# Nanobody design against a Rho-binding antiterminator

The target is the Rho-binding antiterminator from Paraglaciecola sp.: MISCEYYDYIEVACMYGYTIKLTLKSGASVLGTAVDTSRNEQSDECIKMKVDDNHMLVTLNSITTMHVLDNYAQFKVVNFK

The starting nanobody, numbered sequentially rather than by an antibody scheme: QVQLQESGGGLVQAGGSLRLSCAASGSIFLALGFDWDRQAPGKQRELVATIKVPGKTNYADSVKGRFTISRDNAKNTVYLQMNSLKPEDTAVYYCNASKRRFDRRIENYWGQGTQVTVSS

Predicted starting complex, target first:
Amino acid sequence: MISCEYYDYIEVACMYGYTIKLTLKSGASVLGTAVDTSRNEQSDECIKMKVDDNHMLVTLNSITTMHVLDNYAQFKVVNFK
Amino acid sequence: QVQLQESGGGLVQAGGSLRLSCAASGSIFLALGFDWDRQAPGKQRELVATIKVPGKTNYADSVKGRFTISRDNAKNTVYLQMNSLKPEDTAVYYCNASKRRFDRRIENYWGQGTQVTVSS
Repeated sequence: MISCEYYDYIEVACMYGYTIKLTLKSGASVLGTAVDTSRNEQSDECIKMKVDDNHMLVTLNSITTMHVLDNYAQFKVVNFK
Repeated sequence: QVQLQESGGGLVQAGGSLRLSCAASGSIFLALGFDWDRQAPGKQRELVATIKVPGKTNYADSVKGRFTISRDNAKNTVYLQMNSLKPEDTAVYYCNASKRRFDRRIENYWGQGTQVTVSS
């Protein structure tokens, strides 16, 4: 569902360790640090986030928008379709 | 896929300086890590320098203190600044880009190389 280009932005966020806010299709938001990519138990592709002192997986297909909050980042907003 | 074009090679006197460039296209530049490798005639290709993100670099012992790798993410270009050149630095220099895919495999892309010749 998500094009290869958008997966690259997820990898960059993890590679640089950006602080990001993910807006989900549900309307909820997840704010934390991008850590890595991973698959969940259903083999869905996910981004692993550090939120406070915990890690969580967010499925890439659930994301509508990624906002990058670090001032040093070379991009600020990615809209997933 | 990713296309790499090296430039900036040439003939230079020992003790001189040269700056190599590697222009990348065909993928998001930020997602790429880069290496400079070199190969002299009859020798195996050797790693010269690596860069992932700005400030995260490594160098071969033979070039430490003389060579500096850098990346300009706005220009989609990686550089190798070569100072205090020696005849043993003579080689074809290759740019390599690497990208991790979501299935964890690493894809590597190579340029065609640029010749550096250091005369005595």

Every structure here is a computed model, and every binding outcome is a prediction drawn from those models, not a measurement.

## 1. Arg100Lys and Asp103Gly

The swaps Arg100Lys and Asp103Gly, both in the nanobody's CDR3, are flagged for a possible affinity gain over the start. The starting design cannot be placed reliably on the target, whereas this variant can. Its Lys100 grazes target Glu11 and its Gly103 makes no lasting contact, so direct interactions explain little. Removing a negative charge may suit this acidic surface, but the swaps are not separated. This variant becomes the reference, the design on which further swaps are made.

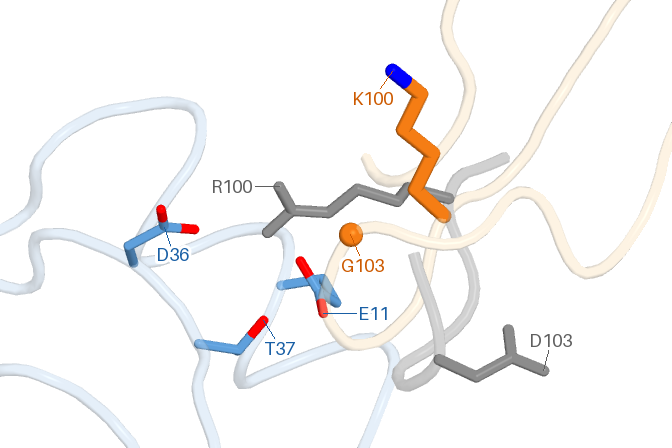
Arg100Lys and Asp103Gly near target Glu11, Asp36 and Thr37, with old side chains in gray, new ones in orange and target residues in blue. Throughout, dashed lines are the polar contacts of just the one model drawn; only those that persist from model to model count as bonds in the text.

## 2. Phe102Lys

From what the model says, Phe102Lys likely diminishes binding. In the reference, this CDR3 ring lies against target Tyr7, Thr37, Ser38 and Glu45, while its backbone hydrogen-bonds to Thr37. With lysine, the pose becomes uncertain. A flexible, charged chain probably cannot replace the broad nonpolar face, even with a glutamate nearby. Phe102 stays.

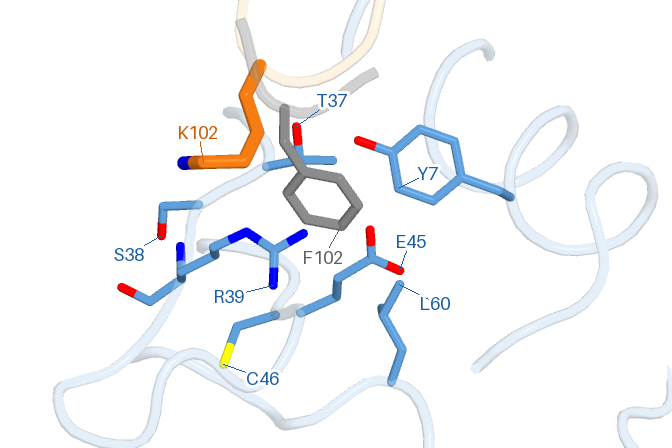
Phe102Lys among target Tyr7, Thr37, Ser38 and Glu45.

## 3. Ile28Lys and Val53Phe

When Ile28Lys in CDR1 and Val53Phe in CDR2 are introduced, the predicted complex is much weaker. The reference rests Ile28 against target Asp8 and Tyr9, and Val53 against target Met15 and Tyr16, all in a helical region. The variant has no dependable placement. Charge at a packing position or excess bulk at 53 could be responsible, and neither swap is kept.

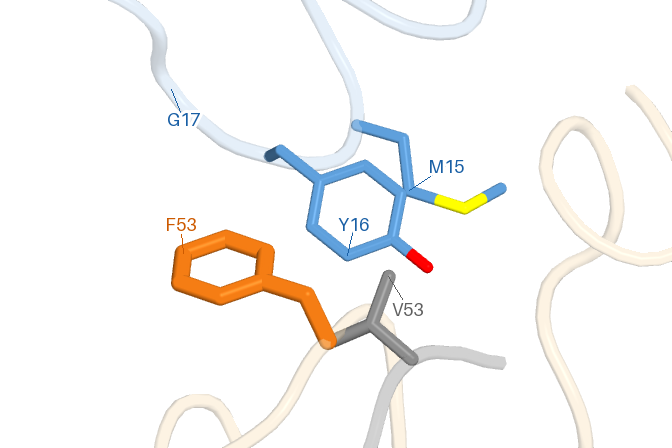
Val53Phe beside target Met15, Tyr16 and Gly17.

## 4. Ala31Gly

Ala31Gly draws a flag for a possible large loss of affinity. The reference's Ala31, in CDR1, touches target Asp8, and without its methyl group the model cannot settle on a pose. So small a contact hardly explains the size of the effect. Glycine's extra backbone freedom may also loosen the loop. Alanine is retained.

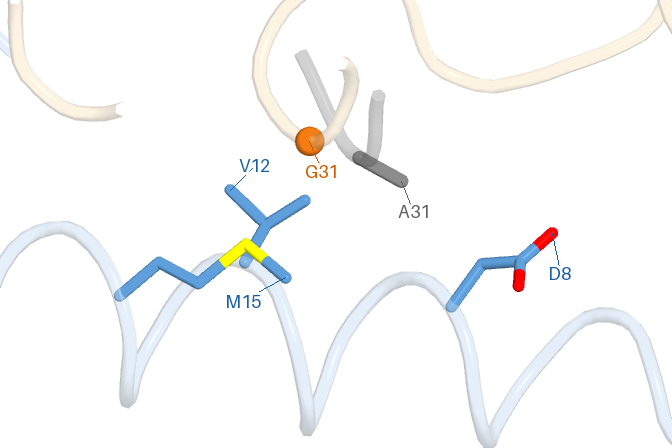
Ala31Gly near target Asp8, Val12 and Met15.

## 5. Pro54Phe and Arg101Lys

According to the model, Pro54Phe with Arg101Lys likely diminishes binding sharply. In the reference, Pro54 of CDR2 meets target Tyr16, and Arg101 of CDR3 lies along target Tyr7. The variant's pose is unresolved. Lysine keeps the charge but lacks arginine's flat guanidinium group, while phenylalanine gives up proline's backbone restraint. Either change could matter, and both are dropped.

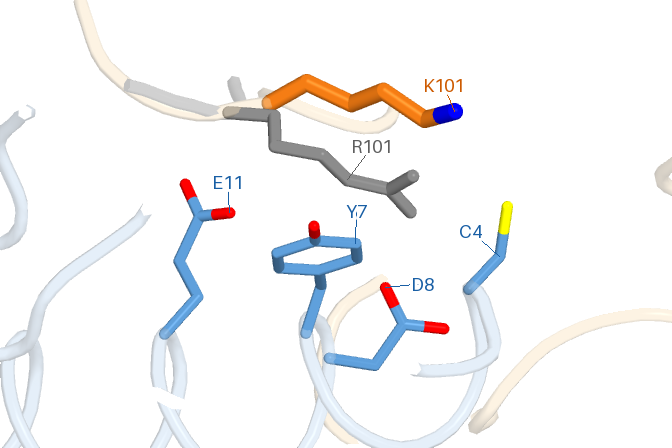
Arg101Lys near target Cys4, Tyr7, Asp8 and Glu11.

## 6. Leu30Ser and Arg104Gly

With Leu30Ser and Arg104Gly in place, the modeled complex is far weaker. The reference's Leu30, in CDR1, nestles against target Val12, Tyr16 and Gln74, while Arg104 of CDR3 sits near the like charge of target Arg39. No reliable pose remains. Any relief of repulsion may be outweighed by putting a small polar residue on a largely hydrophobic patch. The reference stands.

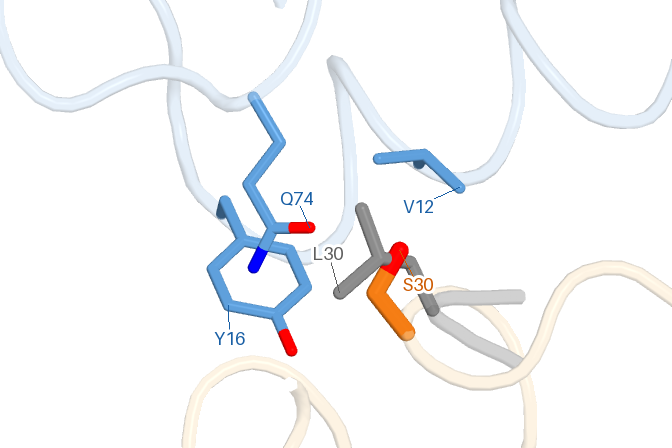
Leu30Ser, laid onto the reference pose, with target Val12, Tyr16 and Gln74.

## 7. Phe102Thr

The flag on Phe102Thr is a possible affinity loss. Threonine is probably too short to span target Tyr7, Thr37, Ser38 and Glu45 as the ring does, and the variant cannot be docked with confidence. Along with the lysine result, this suggests that the site favors a broad hydrophobic side chain. The swap is discarded.

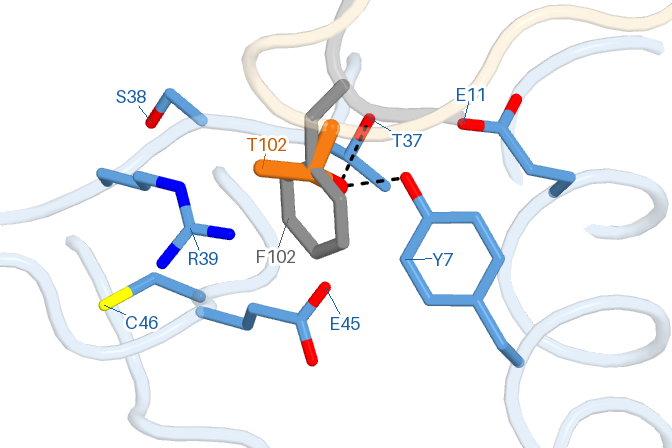
Phe102Thr near target Tyr7, Thr37, Ser38 and Glu45.

## 8. Leu30Ala and Phe102Lys

The model indicates that Leu30Ala with Phe102Lys likely diminishes binding greatly. The pair removes the ring beside target Tyr7 and shortens the side chain facing target Val12, Tyr16 and Gln74, leaving the pose in doubt. Phe102Lys alone gives a smaller predicted loss, so trimming Leu30 appears to add a cost of its own. Neither swap carries forward.

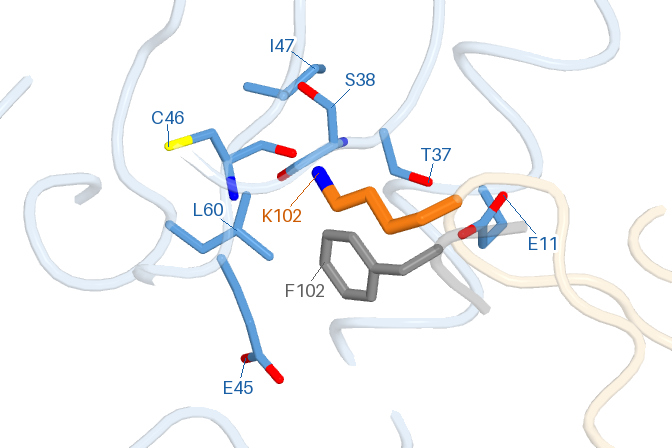
Phe102Lys, laid onto the reference pose, near target Thr37, Ser38, Glu45 and Leu60.

## 9. Leu30Phe and Pro54Gly

Once Leu30Phe and Pro54Gly are introduced, the computed complex is much weaker. Both original residues touch target Tyr16, and the variant finds no convincing placement. A rigid ring may fit poorly where leucine sits, and glycine may leave CDR2 too mobile. Their effects cannot be told apart here, and the reference is unchanged.

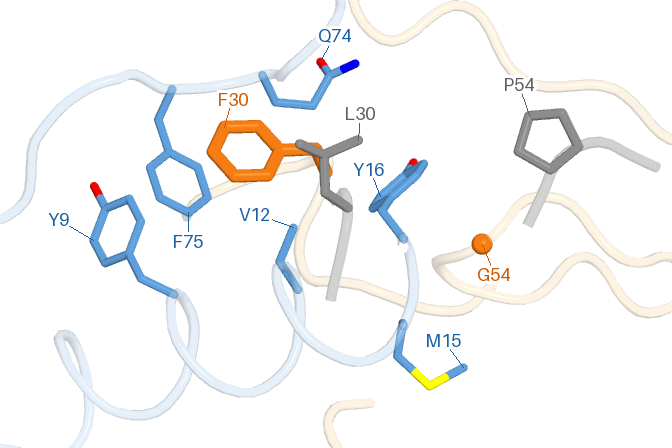
Leu30Phe and Pro54Gly around target Val12, Met15, Tyr16 and Gln74.

## 10. Ile28Trp

Ile28Trp is flagged for a possible large gain in affinity. Isoleucine reaches only target Asp8 and Tyr9. Tryptophan keeps both, extends to target Val12 and Phe75, and hydrogen-bonds to target Gln74. Its large indole, which carries an NH donor, seems well suited to bridging the helix and the neighboring loop. Elsewhere, nanobody Phe102 gains contact with target Leu60, while Ala31 loses touch with target Asp8. This variant becomes the reference.

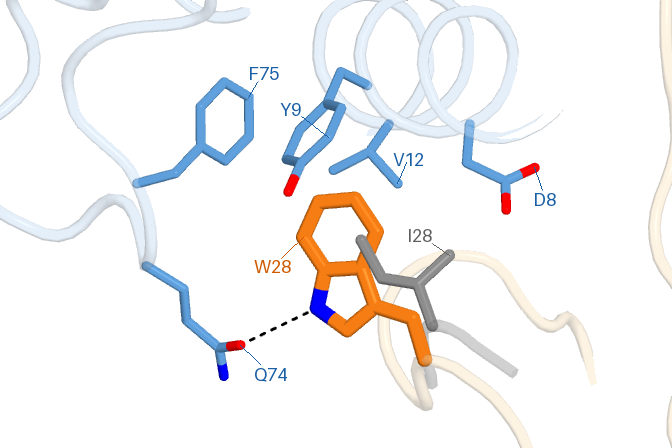
Ile28Trp with target Asp8, Tyr9, Val12, Gln74 and Phe75.

## 11. Trp28Phe and Val53Leu

From what the model says, Trp28Phe with Val53Leu likely diminishes binding by a wide margin. Phe28 keeps tryptophan's packing partners but cannot hydrogen-bond to target Gln74. Leu53 still meets target Met15 and Tyr16, and Ala31 regains target Asp8. The missing bond is a plausible cause, although leucine may also fit less well than valine. Both swaps are set aside.

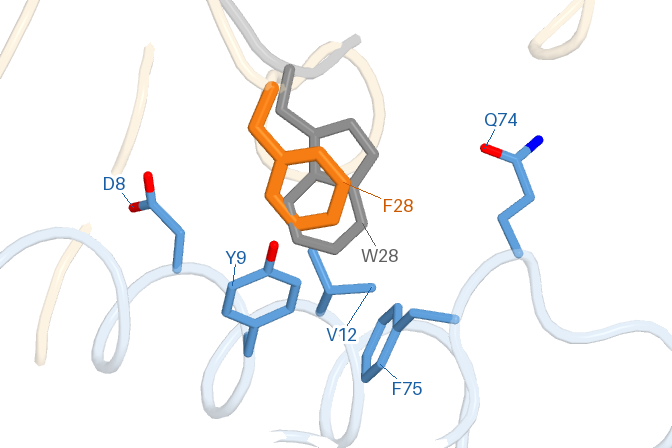
Trp28Phe with target Asp8, Tyr9, Val12, Gln74 and Phe75.

## 12. Leu30Ile and Arg101His

When Leu30Ile and Arg101His are introduced, the predicted complex is far weaker. Ile30 preserves leucine's contacts and adds a backbone hydrogen bond to target Tyr16. His101 touches target Tyr7 and Glu11, but offers target Asp8 only a hydrogen bond where the reference's Arg101 forms a salt bridge. Histidine is mostly neutral, so lost charge pairing may outweigh the added contacts, though isoleucine's shape could contribute. The reference holds.

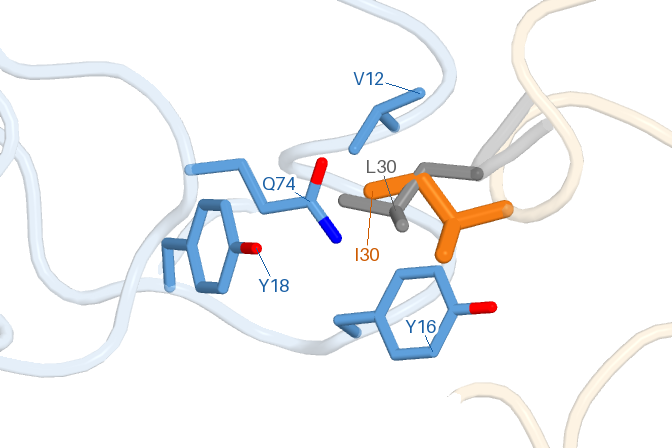
Leu30Ile near target Val12, Tyr16, Tyr18 and Gln74.

## 13. Phe102Tyr

Phe102Tyr raises a flag for a possible steep affinity loss. The reference's Phe102 now contacts target Tyr7, Thr37, Ser38, Glu45 and Leu60, with a backbone hydrogen bond to Glu11. Adding just a hydroxyl leaves the pose unreliable. The site may lack room, or a polar partner, at the tip of the ring, so aromatic character alone seems insufficient. Phenylalanine stays.

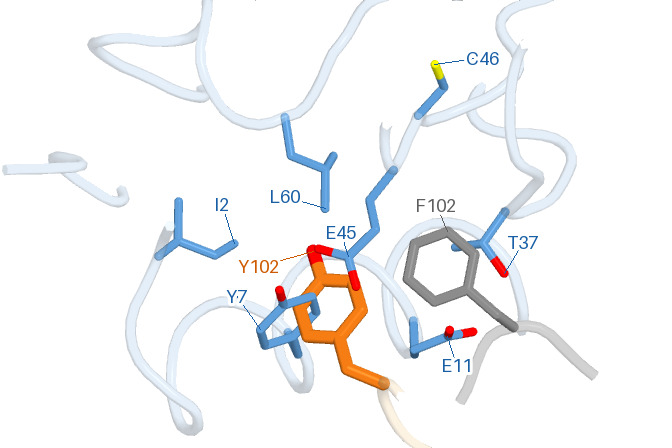
Phe102Tyr, laid onto the reference pose, among target Tyr7, Thr37, Glu45 and Leu60.

## 14. Pro54Val

By the model's account, Pro54Val likely diminishes binding severely. Pro54 only brushes target Tyr16 in this reference, yet the valine variant cannot be placed with any certainty. Contacts do not account for this. Proline may instead hold CDR2 in shape, which would also fit the variants carrying phenylalanine or glycine here. It is retained.

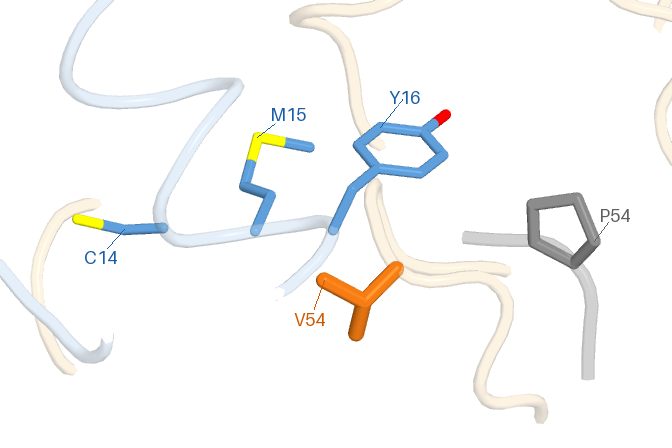
Pro54Val, laid onto the reference pose, near target Cys14, Met15 and Tyr16.

## 15. Leu30Tyr and Phe102Tyr

With Leu30Tyr and Phe102Tyr together, the modeled complex is much weaker. One swap brings a bulky polar ring to the patch formed by target Val12, Tyr16 and Gln74, the other adds a hydroxyl to the ring beside target Tyr7, and no clear pose emerges. Phe102Tyr already gives a large predicted loss alone, so little can be concluded about Tyr30. Neither is adopted.

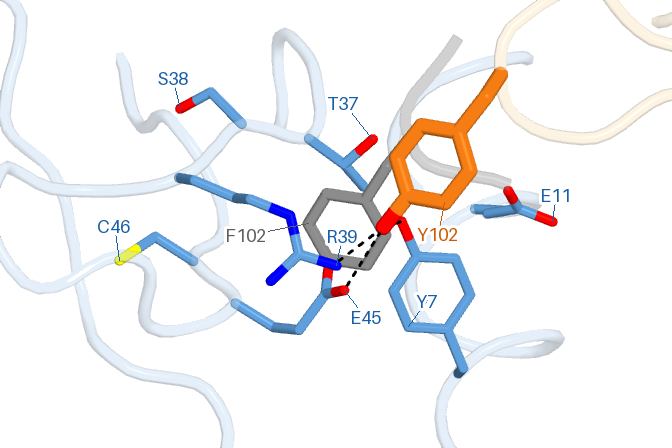
Phe102Tyr near target Tyr7, Thr37, Ser38 and Glu45.

## 16. Trp28Ile and Val53Pro

The flag on Trp28Ile with Val53Pro is a possible large affinity loss. Returning to isoleucine gives up target Val12, Phe75 and the hydrogen bond to Gln74, which probably explains much of the result, given variant 10. Pro53 still touches target Met15 and Tyr16. However, nanobody Lys52 loses Met15 and framework Asn73 loses its hydrogen bond to Tyr16, while the Leu30 backbone gains one to that tyrosine. The reference remains.

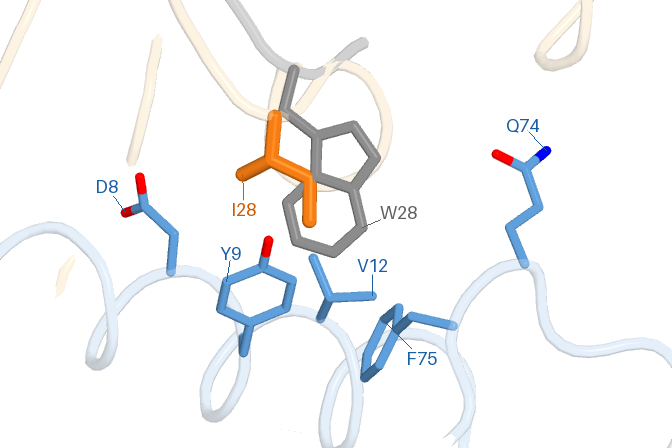
Trp28Ile with target Asp8, Tyr9, Val12, Gln74 and Phe75.

## 17. Leu32Arg and Arg101Pro

The model suggests that Leu32Arg with Arg101Pro likely diminishes binding substantially. The reference's Leu32, in CDR1, makes only glancing contact with target Met15, whereas Arg101 lies against target Tyr7 and pairs with Asp8. The variant's placement is uncertain. Proline cannot form that salt bridge and may distort CDR3, while the effect of arginine at 32 is not isolated. Both are dropped.

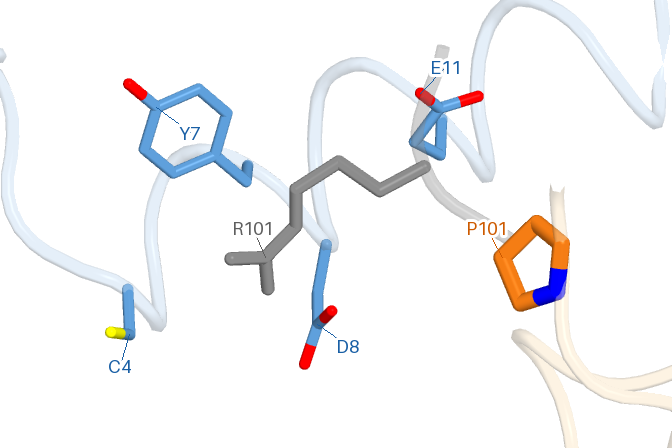
Arg101Pro, laid onto the reference pose, near target Tyr7, Asp8 and Glu11.

## 18. Leu30Ile and Arg101Phe

When Leu30Ile and Arg101Phe are introduced, the computed complex is far weaker. Ile30 again keeps leucine's contacts and adds the backbone bond to target Tyr16. Phe101 lies against target Tyr7 and Glu11 but forms no salt bridge with Asp8, and nanobody Trp28 loses its bond to target Gln74. Packing seems a poor substitute for charge at 101, although this variant and variant 12 share Leu30Ile, which could also be at fault. The reference stands.

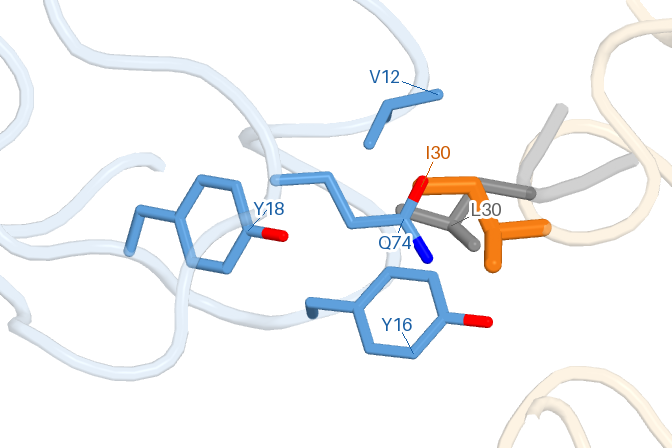
Leu30Ile beside target Val12, Tyr16, Tyr18 and Gln74.

## 19. Gly33Ile and Lys100Arg

Gly33Ile with Lys100Arg is flagged for a possible affinity gain. Gly33, in CDR1, has no lasting target contact, whereas isoleucine supplies a hydrophobic surface for target Met15. Lys100 only skims target Glu11, while the restored arginine forms a salt bridge with target Asp36. Nanobody Ala31 also regains target Asp8. Both swaps make chemical sense, though neither can be credited alone, and both are kept.

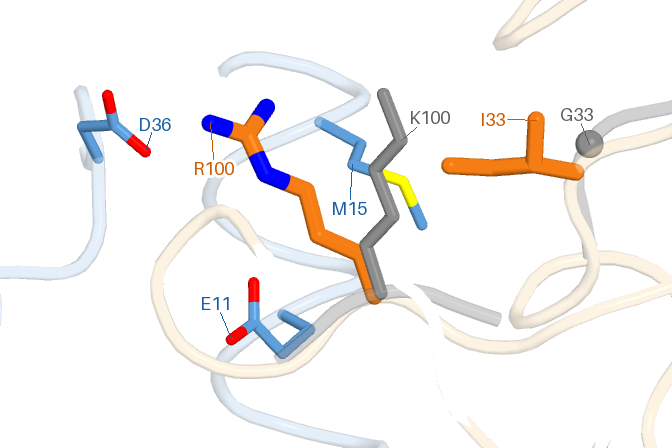
Lys100Arg and Gly33Ile with target Glu11, Met15 and Asp36.

## What the target wants from a binder

Variant 19 is the best design overall, with a confidently modeled interface and far better predicted binding than the start. Its net changes are Ile28Trp, Gly33Ile and Asp103Gly.

Its sequence is: QVQLQESGGGLVQAGGSLRLSCAASGSWFLALIFDWDRQAPGKQRELVATIKVPGKTNYADSVKGRFTISRDNAKNTVYLQMNSLKPEDTAVYYCNASKRRFGRRIENYWGQGTQVTVSS

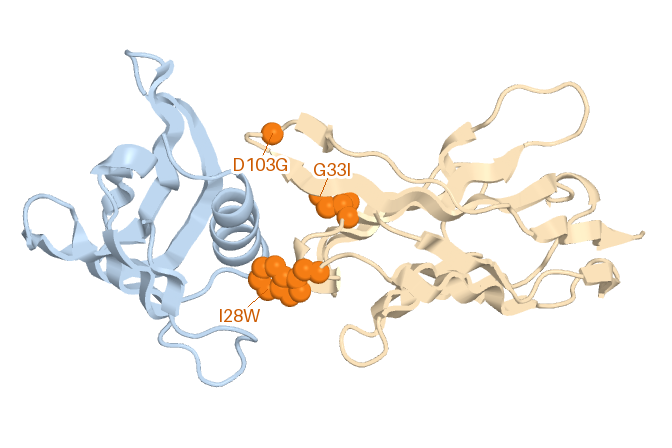
The whole final complex, with the target in pale blue, the nanobody in pale orange and the side chains that differ from the start as orange spheres.

The predictions favor closely fitted hydrophobic side chains along the target's helical face. Nanobody position 28 does best with tryptophan, which covers target Tyr9, Val12 and Phe75 while hydrogen-bonding to Gln74. Nanobody Leu30, Ile33 and Val53 cover target Val12, Met15 and Tyr16 between them, supported by Lys52 and Asn73. Ala31 and Pro54 are favored too, perhaps for preserving loop shape.

In CDR3, the predictions favor phenylalanine at 102, set between target Tyr7 and the strand residues Thr37, Ser38 and Glu45, and positive charges facing the acidic residues. Nanobody Lys99 and Arg101 pair with target Asp8, and Arg100 pairs with target Asp36.

The models argue against lysine, threonine or even tyrosine at 102, glycine at 31 and valine at 54. With less certainty, because the swaps come in pairs, they also discourage replacing Leu30, Val53 or Arg101. Even swaps that look conservative, or that add contacts, can accompany a large predicted loss against this target.